Design review of a nanobody against a MarR-type protein

The target was an HTH marR-type domain-containing protein from Oceanospirillaceae. Its binding site was largely helical, with hydrophobic patches bordered by arginines and acidic side chains.

Target sequence: MNHDANPGFLFADIGRLMRQRFQQQLDHSELTYAQARALIYISRYPGSRQVELAELMEIQPITLARLIDLLQQQQLVERRADPRDRRAYRLHTTAAAQNPLQQIRQIGAGIYEQMMDGLDARQRDELASSLVQIRSNLSGSQTPASTHPEPQPI

The starting binder was a 126-residue nanobody (VHH): QVQLVESGGGLVQAGDSLRLSCAASGRTNTLAAMAWFRQAPGKEREFVAAIDLEGGGTYYADSVRGRFTISKDNAKNTVNLRMNSLKSEDTAIYYCAATYAFWWLIDFKPKDYNYWGQGTQVTVSS

The predicted pose of the binder on its target:
């Protein structure tokens, strides 16, 4: 098997390398990689319940609960009562999260630039189009409400 | 592959409201986010607002937060920018933009967006 040319192995390796780079650049941050990832998901899916967000993130509910507790202690997220179920909470980012989220996006944009070094504009566009189609093929059999928008190897 | 068309620009007085629309066509099911940027004469194109097309999360530049609202039409493929309490410094060409990039790999810079509209002029007179 030519593992260097197999796209499946490359997806896994690239995902691992991207995560390592992101974690290294967070070393001087108050947020761990897991906390940063949770903050980003809450910002993308405001008003989600914890169980819904854990499914989207593909992590255990207890793991997410711990991350949310840490983020709430830092005043970056808040739990709001669900008007339809008083025992449930809906998750939101706070105004204080805007600067940390900006810093997280700057790290991601830098990693993306490093990844794409040596590819011209046409190559980058063709790659993105192909990856979007591949993601669509894998998620097209799911209901739209439960599908994940981006397959990330993390 | 994706075409973006803005509408709703015009001349208004300070304090007025205006609503811009951006219609997307083509392979729109591949889009992850849409945004508005603006460019005043002699300035660089700057971020105004963005919306995550799946999760609905919204993002605003500090200069417009609380005055502008980005939203997605339930009819799909249309993103709106409601601009309230307009100021003369809001005068610019407003551009619709779209991307299919990973949501945590973008920083709301023009280079992060794959598709652009032609722009619509907004002029706020005092």
């Amino acid at each position: 098997m030519n593992h260097d040319a197999n796209p499946g192995f490359l997806f896994a390796d690239i995902g691992r390398l991207m995560r390592q780079r992101f974690q290294q650049q967070l070393d001087h941050s108050e947020l761990t990689y897991a906390q940063a990832r949770a903050l980003i998901y809450i910002s993308r899916y405001p008003g989600s319940r914890q169980v819904e967000l854990a499914e989207l993130m593909e992590i255990q509910p207890i793991t997410l609960a711990r991350l949310i507790d840490l983020l709430q202690q830092q005043q970056l997220v808040e739990r709001r009562a669900d008007p339809r179920d008083r025992r449930a909470y809906r998750l939101h980012t706070t105004a204080a999260a805007q600067n940390p989220l900006q810093q997280i996006r700057q790290i991601g944009a830098g990693i993306y630039e490093q990844m794409m070094d040596g590819l011209d504009a046409r190559q980058r566009d063709e790659l993105a189009s192909s990856l979007v189609q591949i993601r669509s093929n894998l998620s097209g059999s799911q209901t739209p409400a439960s599908t994940h928008p981006e397959p990330q190897p993390i | 592959q994706v075409q973006l068309v803005e509408s709703g620009g015009g001349l208004v007085q300070a304090g007025d409201s205006l609503r811009l629309s951006c219609a997307a066509s083509g392979r729109t099911n591949t889009l992850a986010a849409m945004a508005w940027f603006r460019q005043a004469p002699g300035k660089e194109r700057e971020f105004v607002a963005a919306i995550d097309l799946e999760g609905g999360g919204t993002y605003y530049a500090d200069s417009v937060r609380g005055r502008f609202t980005i939203s997605k039409d339930n009819a799909k493929n249309t993103v709106n920018l409601r601009m309230n309490s307009l100021k003369s410094e809001d005068t610019a060409i407003y551009y619709c933009a779209a991307t299919y990039a990973f949501w945590w790999l973008i920083d709301f810079k023009p280079k992060d967006y794959n598709y652009w509209g032609q722009g619509t002029q907004v002029t706020v007179s005092s």

Every structure and binding outcome described here came from computational prediction, and none was measured. Numbering is sequential along each chain and follows no antibody scheme.

At the start, the binder's Thr30 in CDR1 rested on target Val132, and its Asp52 in CDR2 formed a salt bridge with target Arg44. In CDR3, Trp103, Trp104 and Leu105 together covered target Met18, Phe22, Ile40 and Arg44, while the binder's Lys111 paired with target Glu113. Each trial began from the best design so far.

1. Once T30I was made, the binder was predicted to grip the target more tightly than the starting design did. Isoleucine kept threonine's contact with target Val132, and its fully nonpolar side chain may have suited that valine better. The pose shifted, giving backbone hydrogen bonds between binder residues 30 and 100 and target Arg135, while binder Leu105 left target Met18. The mutation was carried forward.

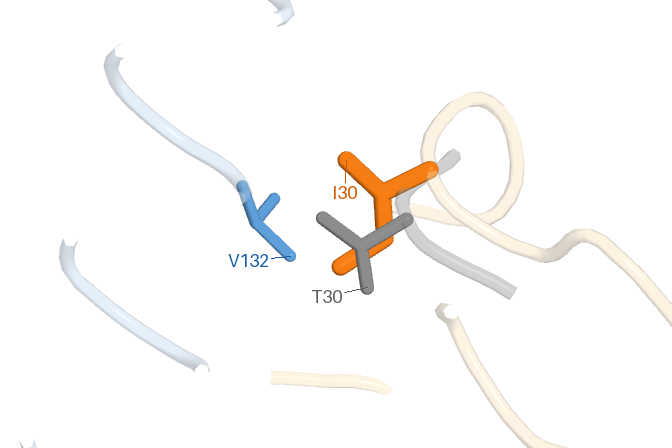
T30I beside target Val132, with the old side chain in gray, the new one in orange and the target's residues in blue. Throughout, dashed lines are the polar contacts of just the one model drawn; the description keeps to bonds found in a majority of the models.

2. With D52S, the modelled binder held the target far less firmly. Asp52 had lain against target Arg44 in a salt bridge, which a short, neutral serine cannot form. The variant could not be placed reliably, but so large a loss from one mutation suggested that the charge pair anchored CDR2. Aspartate was retained.

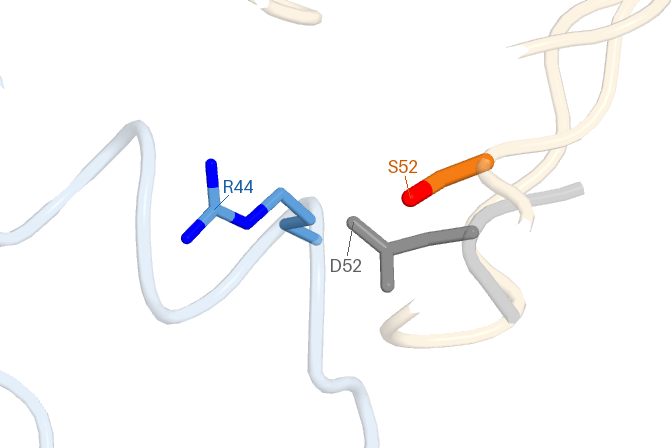
D52S with target Arg44.

3. With G56D + Y59M + W103L + F108T, affinity was expected to fall sharply, and no dependable pose emerged. Binder Gly56 had shared a backbone hydrogen bond with target Arg44, and binder Tyr59, Trp103 and Phe108 had met target Ser43, Met18 and Arg105, respectively. Losing glycine's flexibility, tyrosine's hydroxyl or the aromatic surfaces could each have mattered. The set was dropped.

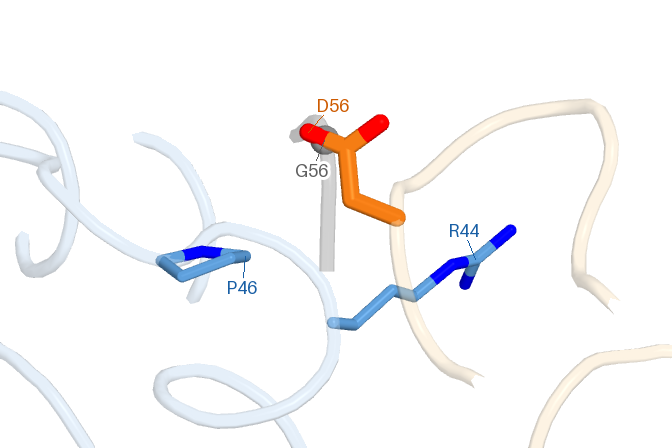
G56D with target Arg44 and Pro46.

4. Calculations indicated that Y59N + Y100I + W103H + I106L strongly disfavored complex formation. In a shifted pose, Asn59 lacked tyrosine's hydrogen bond to target Ser43, and Ile100 kept target Ala128 but lost Val132 and Arg135. His103 found no stable partner in place of target Met18, and binder position 106 still only grazed target Arg105. Binder Glu54 also parted from target Tyr45. No single loss could be blamed, and none of the mutations was kept.

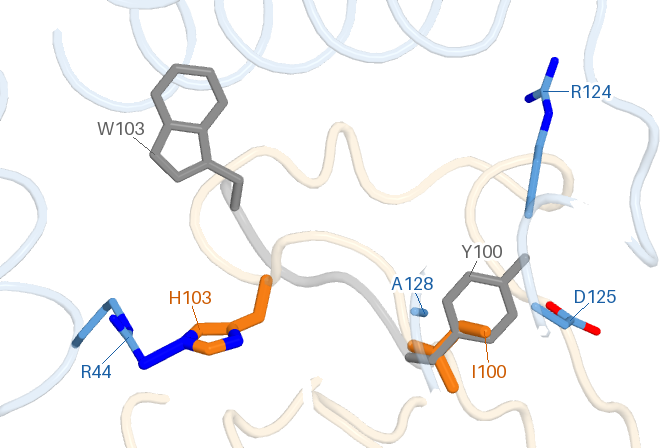
Y100I + W103H with target Arg44, Arg124, Asp125 and Ala128, the old binder laid onto the new pose.

5. With I30M + G57T + Y59L + F102E, predicted binding weakened greatly, and the set was discarded. Binder Ile30 had rested on target Val132, while binder Gly57 and Tyr59 had hydrogen-bonded to the target's Arg44 backbone and Ser43. Binder Phe102 had only brushed that arginine. A branched threonine may have strained the CDR2 backbone, and leucine has no hydroxyl, but the new pose was too uncertain to test either idea.

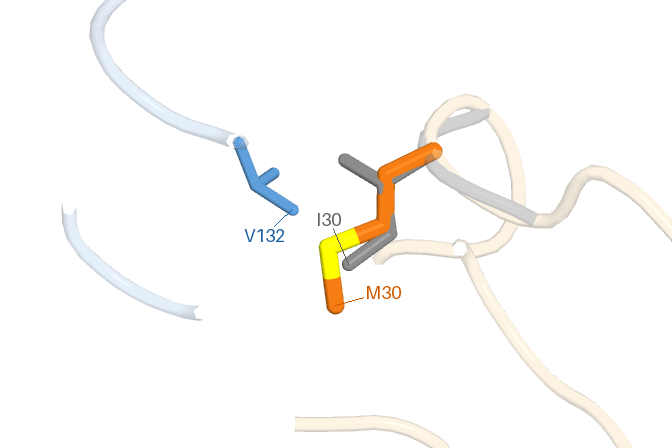
I30M with target Val132, the variant laid onto the earlier design's pose.

6. The Y100H + F102A + D107G + D112E variant looked, in the predictions, like a better binder than the best design so far. As the pose shifted, His100 kept target Ala128 and exchanged tyrosine's contacts with target Val132 and Arg135 for Arg124 and a hydrogen bond to Asp125. A smaller polar ring plausibly suited that charged patch. The other mutated positions touched the target lightly at most, before or after. Binder Ala101 and Trp103 reached target Tyr112, and binder Arg27 bonded to target Ser129. The credit could not be divided, and all four mutations were carried forward.

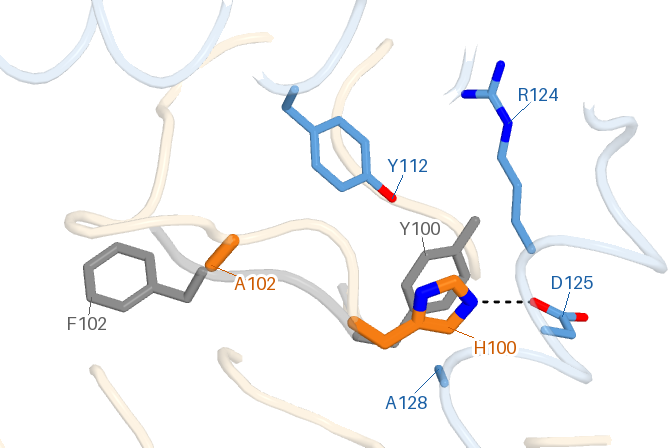
Y100H + F102A with target Tyr112, Arg124, Asp125 and Ala128, the old binder laid onto the new pose.

7. Once L105F was made, the binder was predicted to grip more loosely than the best design so far. Leu105 had sat against target Ile40, Arg44, Leu101 and Ile104. Phenylalanine kept both isoleucines and reached target Phe22, Arg105 and Gly108, but binder Trp104 lost target Ile40, and binder Ile106 lost its backbone hydrogen bond to target Arg105. The larger ring may have crowded its neighbors in this loop, and leucine stayed.

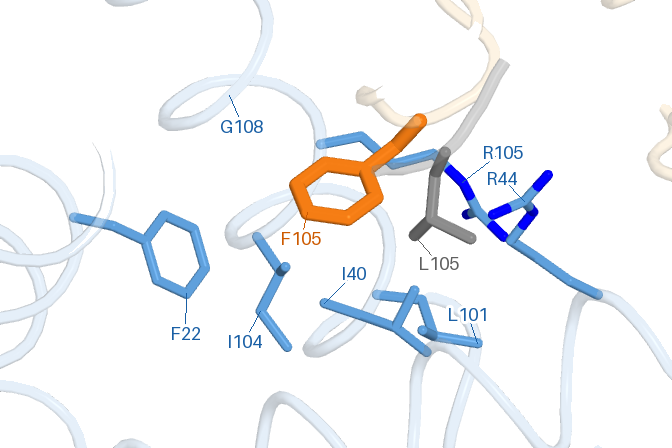
L105F among target Phe22, Ile40, Arg44, Leu101, Ile104, Arg105 and Gly108.

8. With N29S, the modelled binder held the target about as firmly as before. Both side chains merely skimmed target Val132, as would fit a peripheral position. Binder Arg27 traded its hydrogen bond to target Ser129 for a salt bridge with Glu126, while packing elsewhere on target Val132 and Ile40 lapsed. The mutation was not adopted.

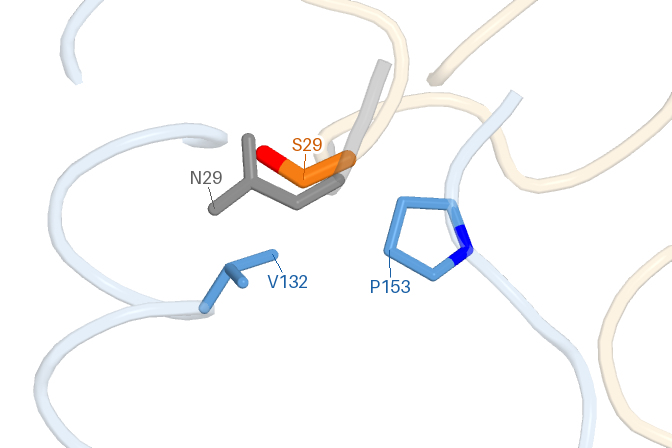
N29S with target Val132 and Pro153.

9. In the case of I30S + D52E + Y59F + Y115G, affinity was expected to drop steeply. No reliable pose was found, so only the old contacts offered clues. The mutations removed the tyrosine hydroxyls available to target Ser43 and Asp125, shrank the side chain covering target Ser129 and Val132, and lengthened the acid paired with target Arg44. Any of these could have contributed, and the set was rejected.

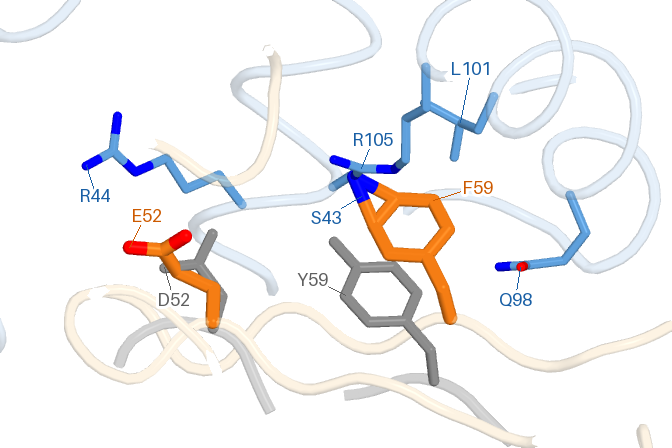
Y59F + D52E with target Ser43, Arg44, Gln98, Leu101 and Arg105.

10. Calculations indicated that E54H was roughly neutral toward complex formation. Glutamate had leaned on target Tyr45, whereas histidine only brushed that ring and target Arg44. Neither the packing nor the negative charge therefore seemed essential in this design. The binder kept Glu54.

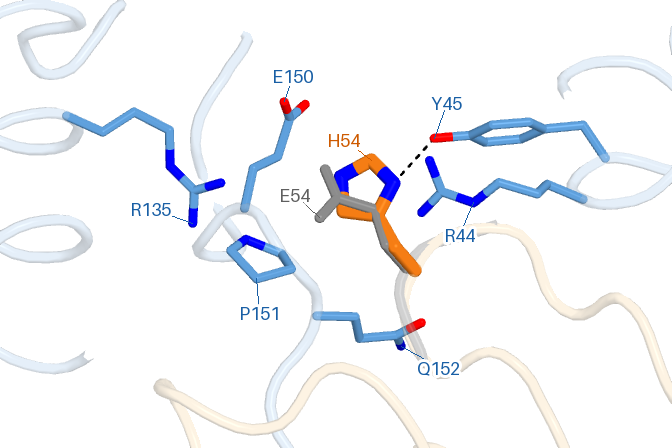
E54H with target Arg44, Tyr45, Arg135, Glu150, Pro151 and Gln152.

11. With I30L + H100R + A101I + Y115R, computed binding weakened greatly. Both new arginines formed salt bridges with target Asp125, replacing hydrogen bonds. However, Arg100 lacked histidine's packing, Ile101 lay on target Ala128 instead of Tyr112, and Leu30 kept target Val132 but not Ser129. The added charge pairs may not have repaid the lost fit and the cost of pulling arginines out of water. The set was dropped.

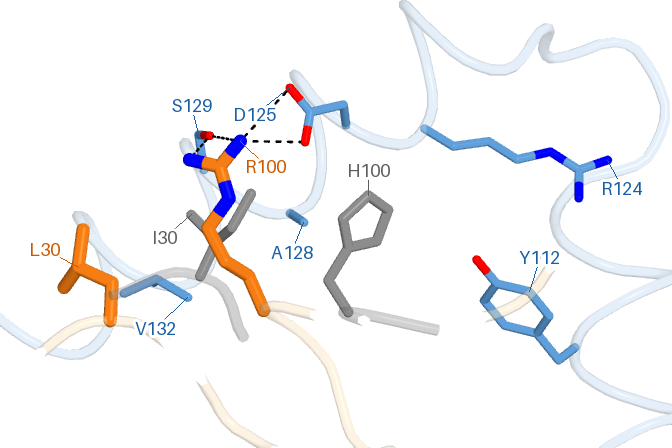
H100R + I30L with target Tyr112, Arg124, Asp125, Ala128, Ser129 and Val132.

12. The W103G + L105F + I106L + E112S variant looked like a better binder than the best design so far when modelled. Trp103 had covered target Met18, Gly108, Ile111 and Tyr112. In a shifted pose, Phe105 took over most of that patch and reached target Ile154, while Gly103 made a backbone hydrogen bond to target Arg105, as binder Ile106 had done before. Leu106 and Ser112 made little or no contact. Binder Trp104 gained target Tyr33 and Ala36, and binder Tyr59 bonded to target Arg105, although binder His100 lost its hydrogen bond to target Asp125. Since L105F alone had hurt, removing the bulk at 103 may have made room for the ring, but no variant isolated that pairing. All four were carried forward.

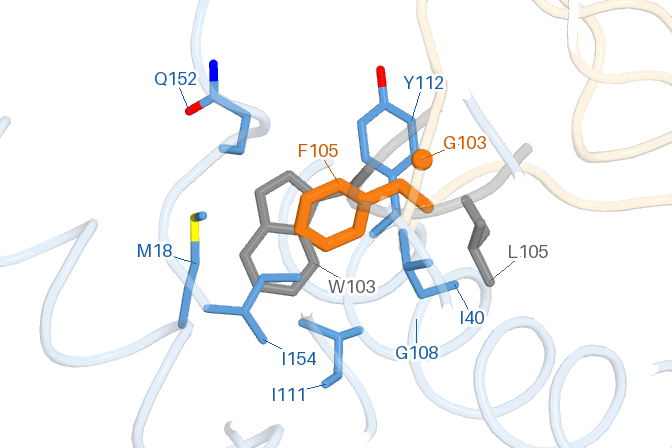
L105F + W103G with target Met18, Ile40, Gly108, Ile111, Tyr112 and Ile154, the old binder laid onto the new pose.

13. Once L31I + A101P + L106I + G107D was introduced, the predicted grip was looser than that of the best design so far. Asp107 gained packing against target Arg105, Gln106 and Ala109, but Pro101 lost alanine's contact with target Tyr112. Binder position 31 stayed off the interface and 106 stayed marginal. Binder Gly103 and Trp104 also lost their links to target Arg105 and Ala36, respectively, perhaps because adding proline and removing glycine restricted the loop. The set was not kept.

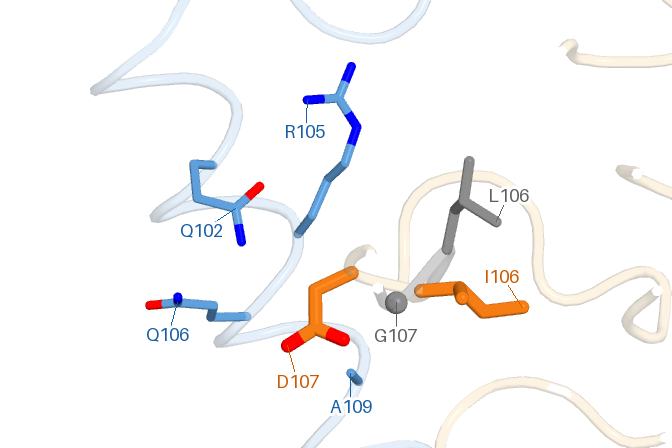
G107D + L106I with target Gln102, Arg105, Gln106 and Ala109.

14. With N29G + D52E + G57S + W104Y, the modelled binder held the target far less firmly. Trp104 had filled a pocket lined by target Phe22, Tyr33, Ala36, Arg37, Ile40, Ile104 and Ile154. Tyrosine hydrogen-bonded to target Tyr33 but lay against only Phe22 and Ile40. At target Arg44, Glu52 preserved the salt bridge without the packing, and Ser57 lost the backbone hydrogen bond. Gly29 gave up only a glancing contact. Poorer fit in either CDR2 or CDR3 could have explained the result, and the set was discarded.

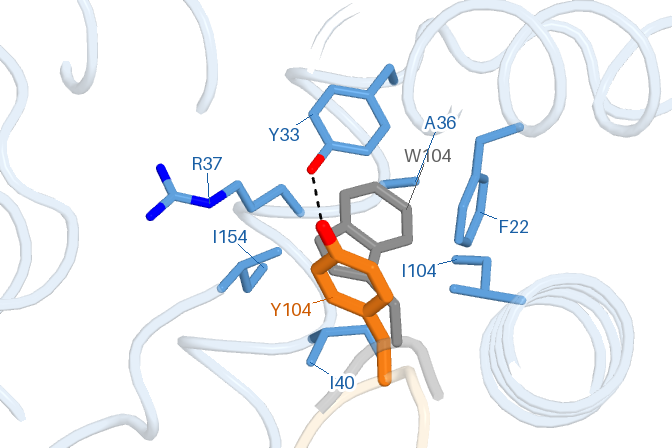
W104Y among target Phe22, Tyr33, Ala36, Arg37, Ile40, Ile104 and Ile154.

15. With G57Q + G103V + F105Q + S112H, affinity was expected to decrease greatly. The backbone hydrogen bonds from the two binder glycines to target Arg44 and Arg105 disappeared, and Gln57 rested on target Pro46 instead. Gln105 made a backbone hydrogen bond with target Ala109 but left the hydrophobic patch that phenylalanine had covered. That bond and a new one from His112 to target Glu113 apparently could not compensate. The set was rejected.

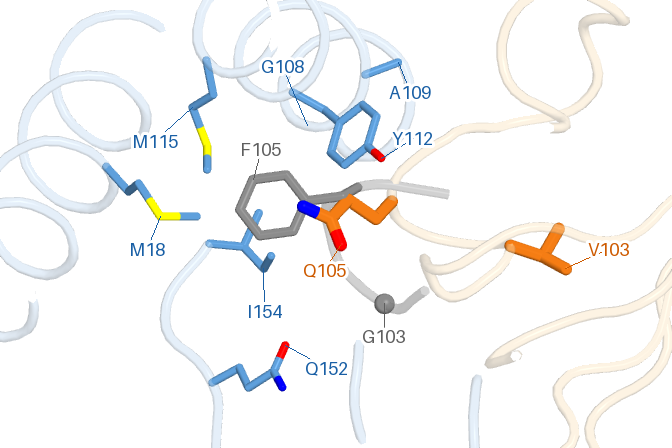
F105Q + G103V with target Met18, Gly108, Ala109, Tyr112, Met115 and Ile154.

16. Calculations indicated that E54S + G103W + W104Y + K111D strongly disfavored complex formation. The pose shifted, Ser54 lost glutamate's hydrogen bond to target His148, and Trp103 lost glycine's to target Arg105. Tyr104 again bonded to target Tyr33 while covering less of the pocket. Asp111 replaced a salt bridge to target Glu113 with a like charge, which was probably repulsive. The causes could not be separated, and none of the mutations was kept.

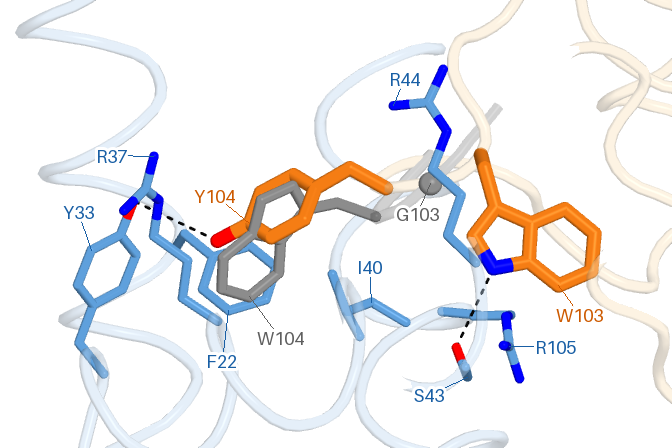
W104Y + G103W with target Phe22, Tyr33, Arg37, Ile40, Ser43, Arg44 and Arg105.

17. With W104F, predicted binding held about steady. Phenylalanine kept all of tryptophan's pocket contacts except target Ile154, and binder Tyr59 gained a hydrogen bond to the backbone of target Ser43. A smaller nonpolar ring thus seemed sufficient, suggesting that the tyrosine variants had suffered from the hydroxyl or from their accompanying mutations. Tryptophan was retained.

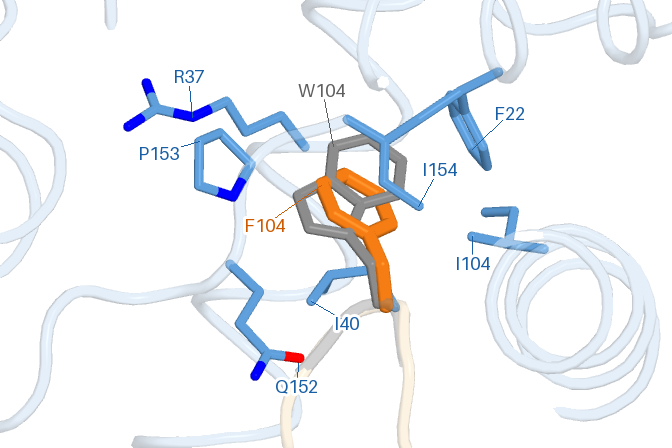
W104F with target Phe22, Arg37, Ile40, Ile104, Gln152, Pro153 and Ile154.

The best design overall came from trial 12 and differed from the start by T30I + Y100H + F102A + W103G + L105F + I106L + D107G + D112S. It was predicted to bind far better than the starting design, and its interface was modelled with confidence.

Final sequence: QVQLVESGGGLVQAGDSLRLSCAASGRTNILAAMAWFRQAPGKEREFVAAIDLEGGGTYYADSVRGRFTISKDNAKNTVNLRMNSLKSEDTAIYYCAATHAAGWFLGFKPKSYNYWGQGTQVTVSS

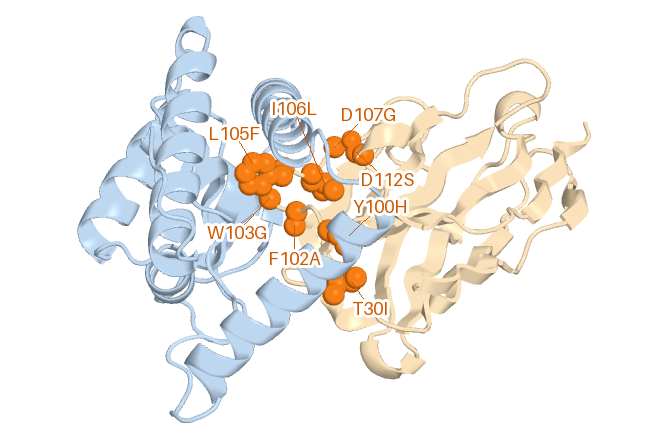
The whole final complex, with the target in pale blue, the binder in pale orange and the side chains that differ from the start as orange spheres.

Against this target, the predictions favored a CDR3 with two hydrophobic aromatic anchors: tryptophan or phenylalanine at 104 for the pocket around target Phe22 and Ile40, and phenylalanine at 105 for target Met18 and Tyr112. The latter was favored only in the remodelled loop containing Gly103. In CDR2, they favored Asp52 against target Arg44, the requirement most clearly shown by a single mutation. Binder Gly57 for backbone pairing and Tyr59 for hydrogen bonds to target Ser43 and Arg105 also appeared useful, though both were tested only in combinations.

Around that core, the predictions favored binder Ile30 and His100 along the target helix bearing Ala128, a small Ala101 against target Tyr112, Lys111 opposite target Glu113 and Tyr115 at target Asp125. Of these, only Ile30 was tested alone. Binder positions 29 and 54 tolerated serine and histidine, respectively. The computed outcomes argued against removing the acid at 52 and, less directly, against polar groups at 104 or 105, replacing the final design's glycines at 57 and 103, and trading close packing for extra salt bridges.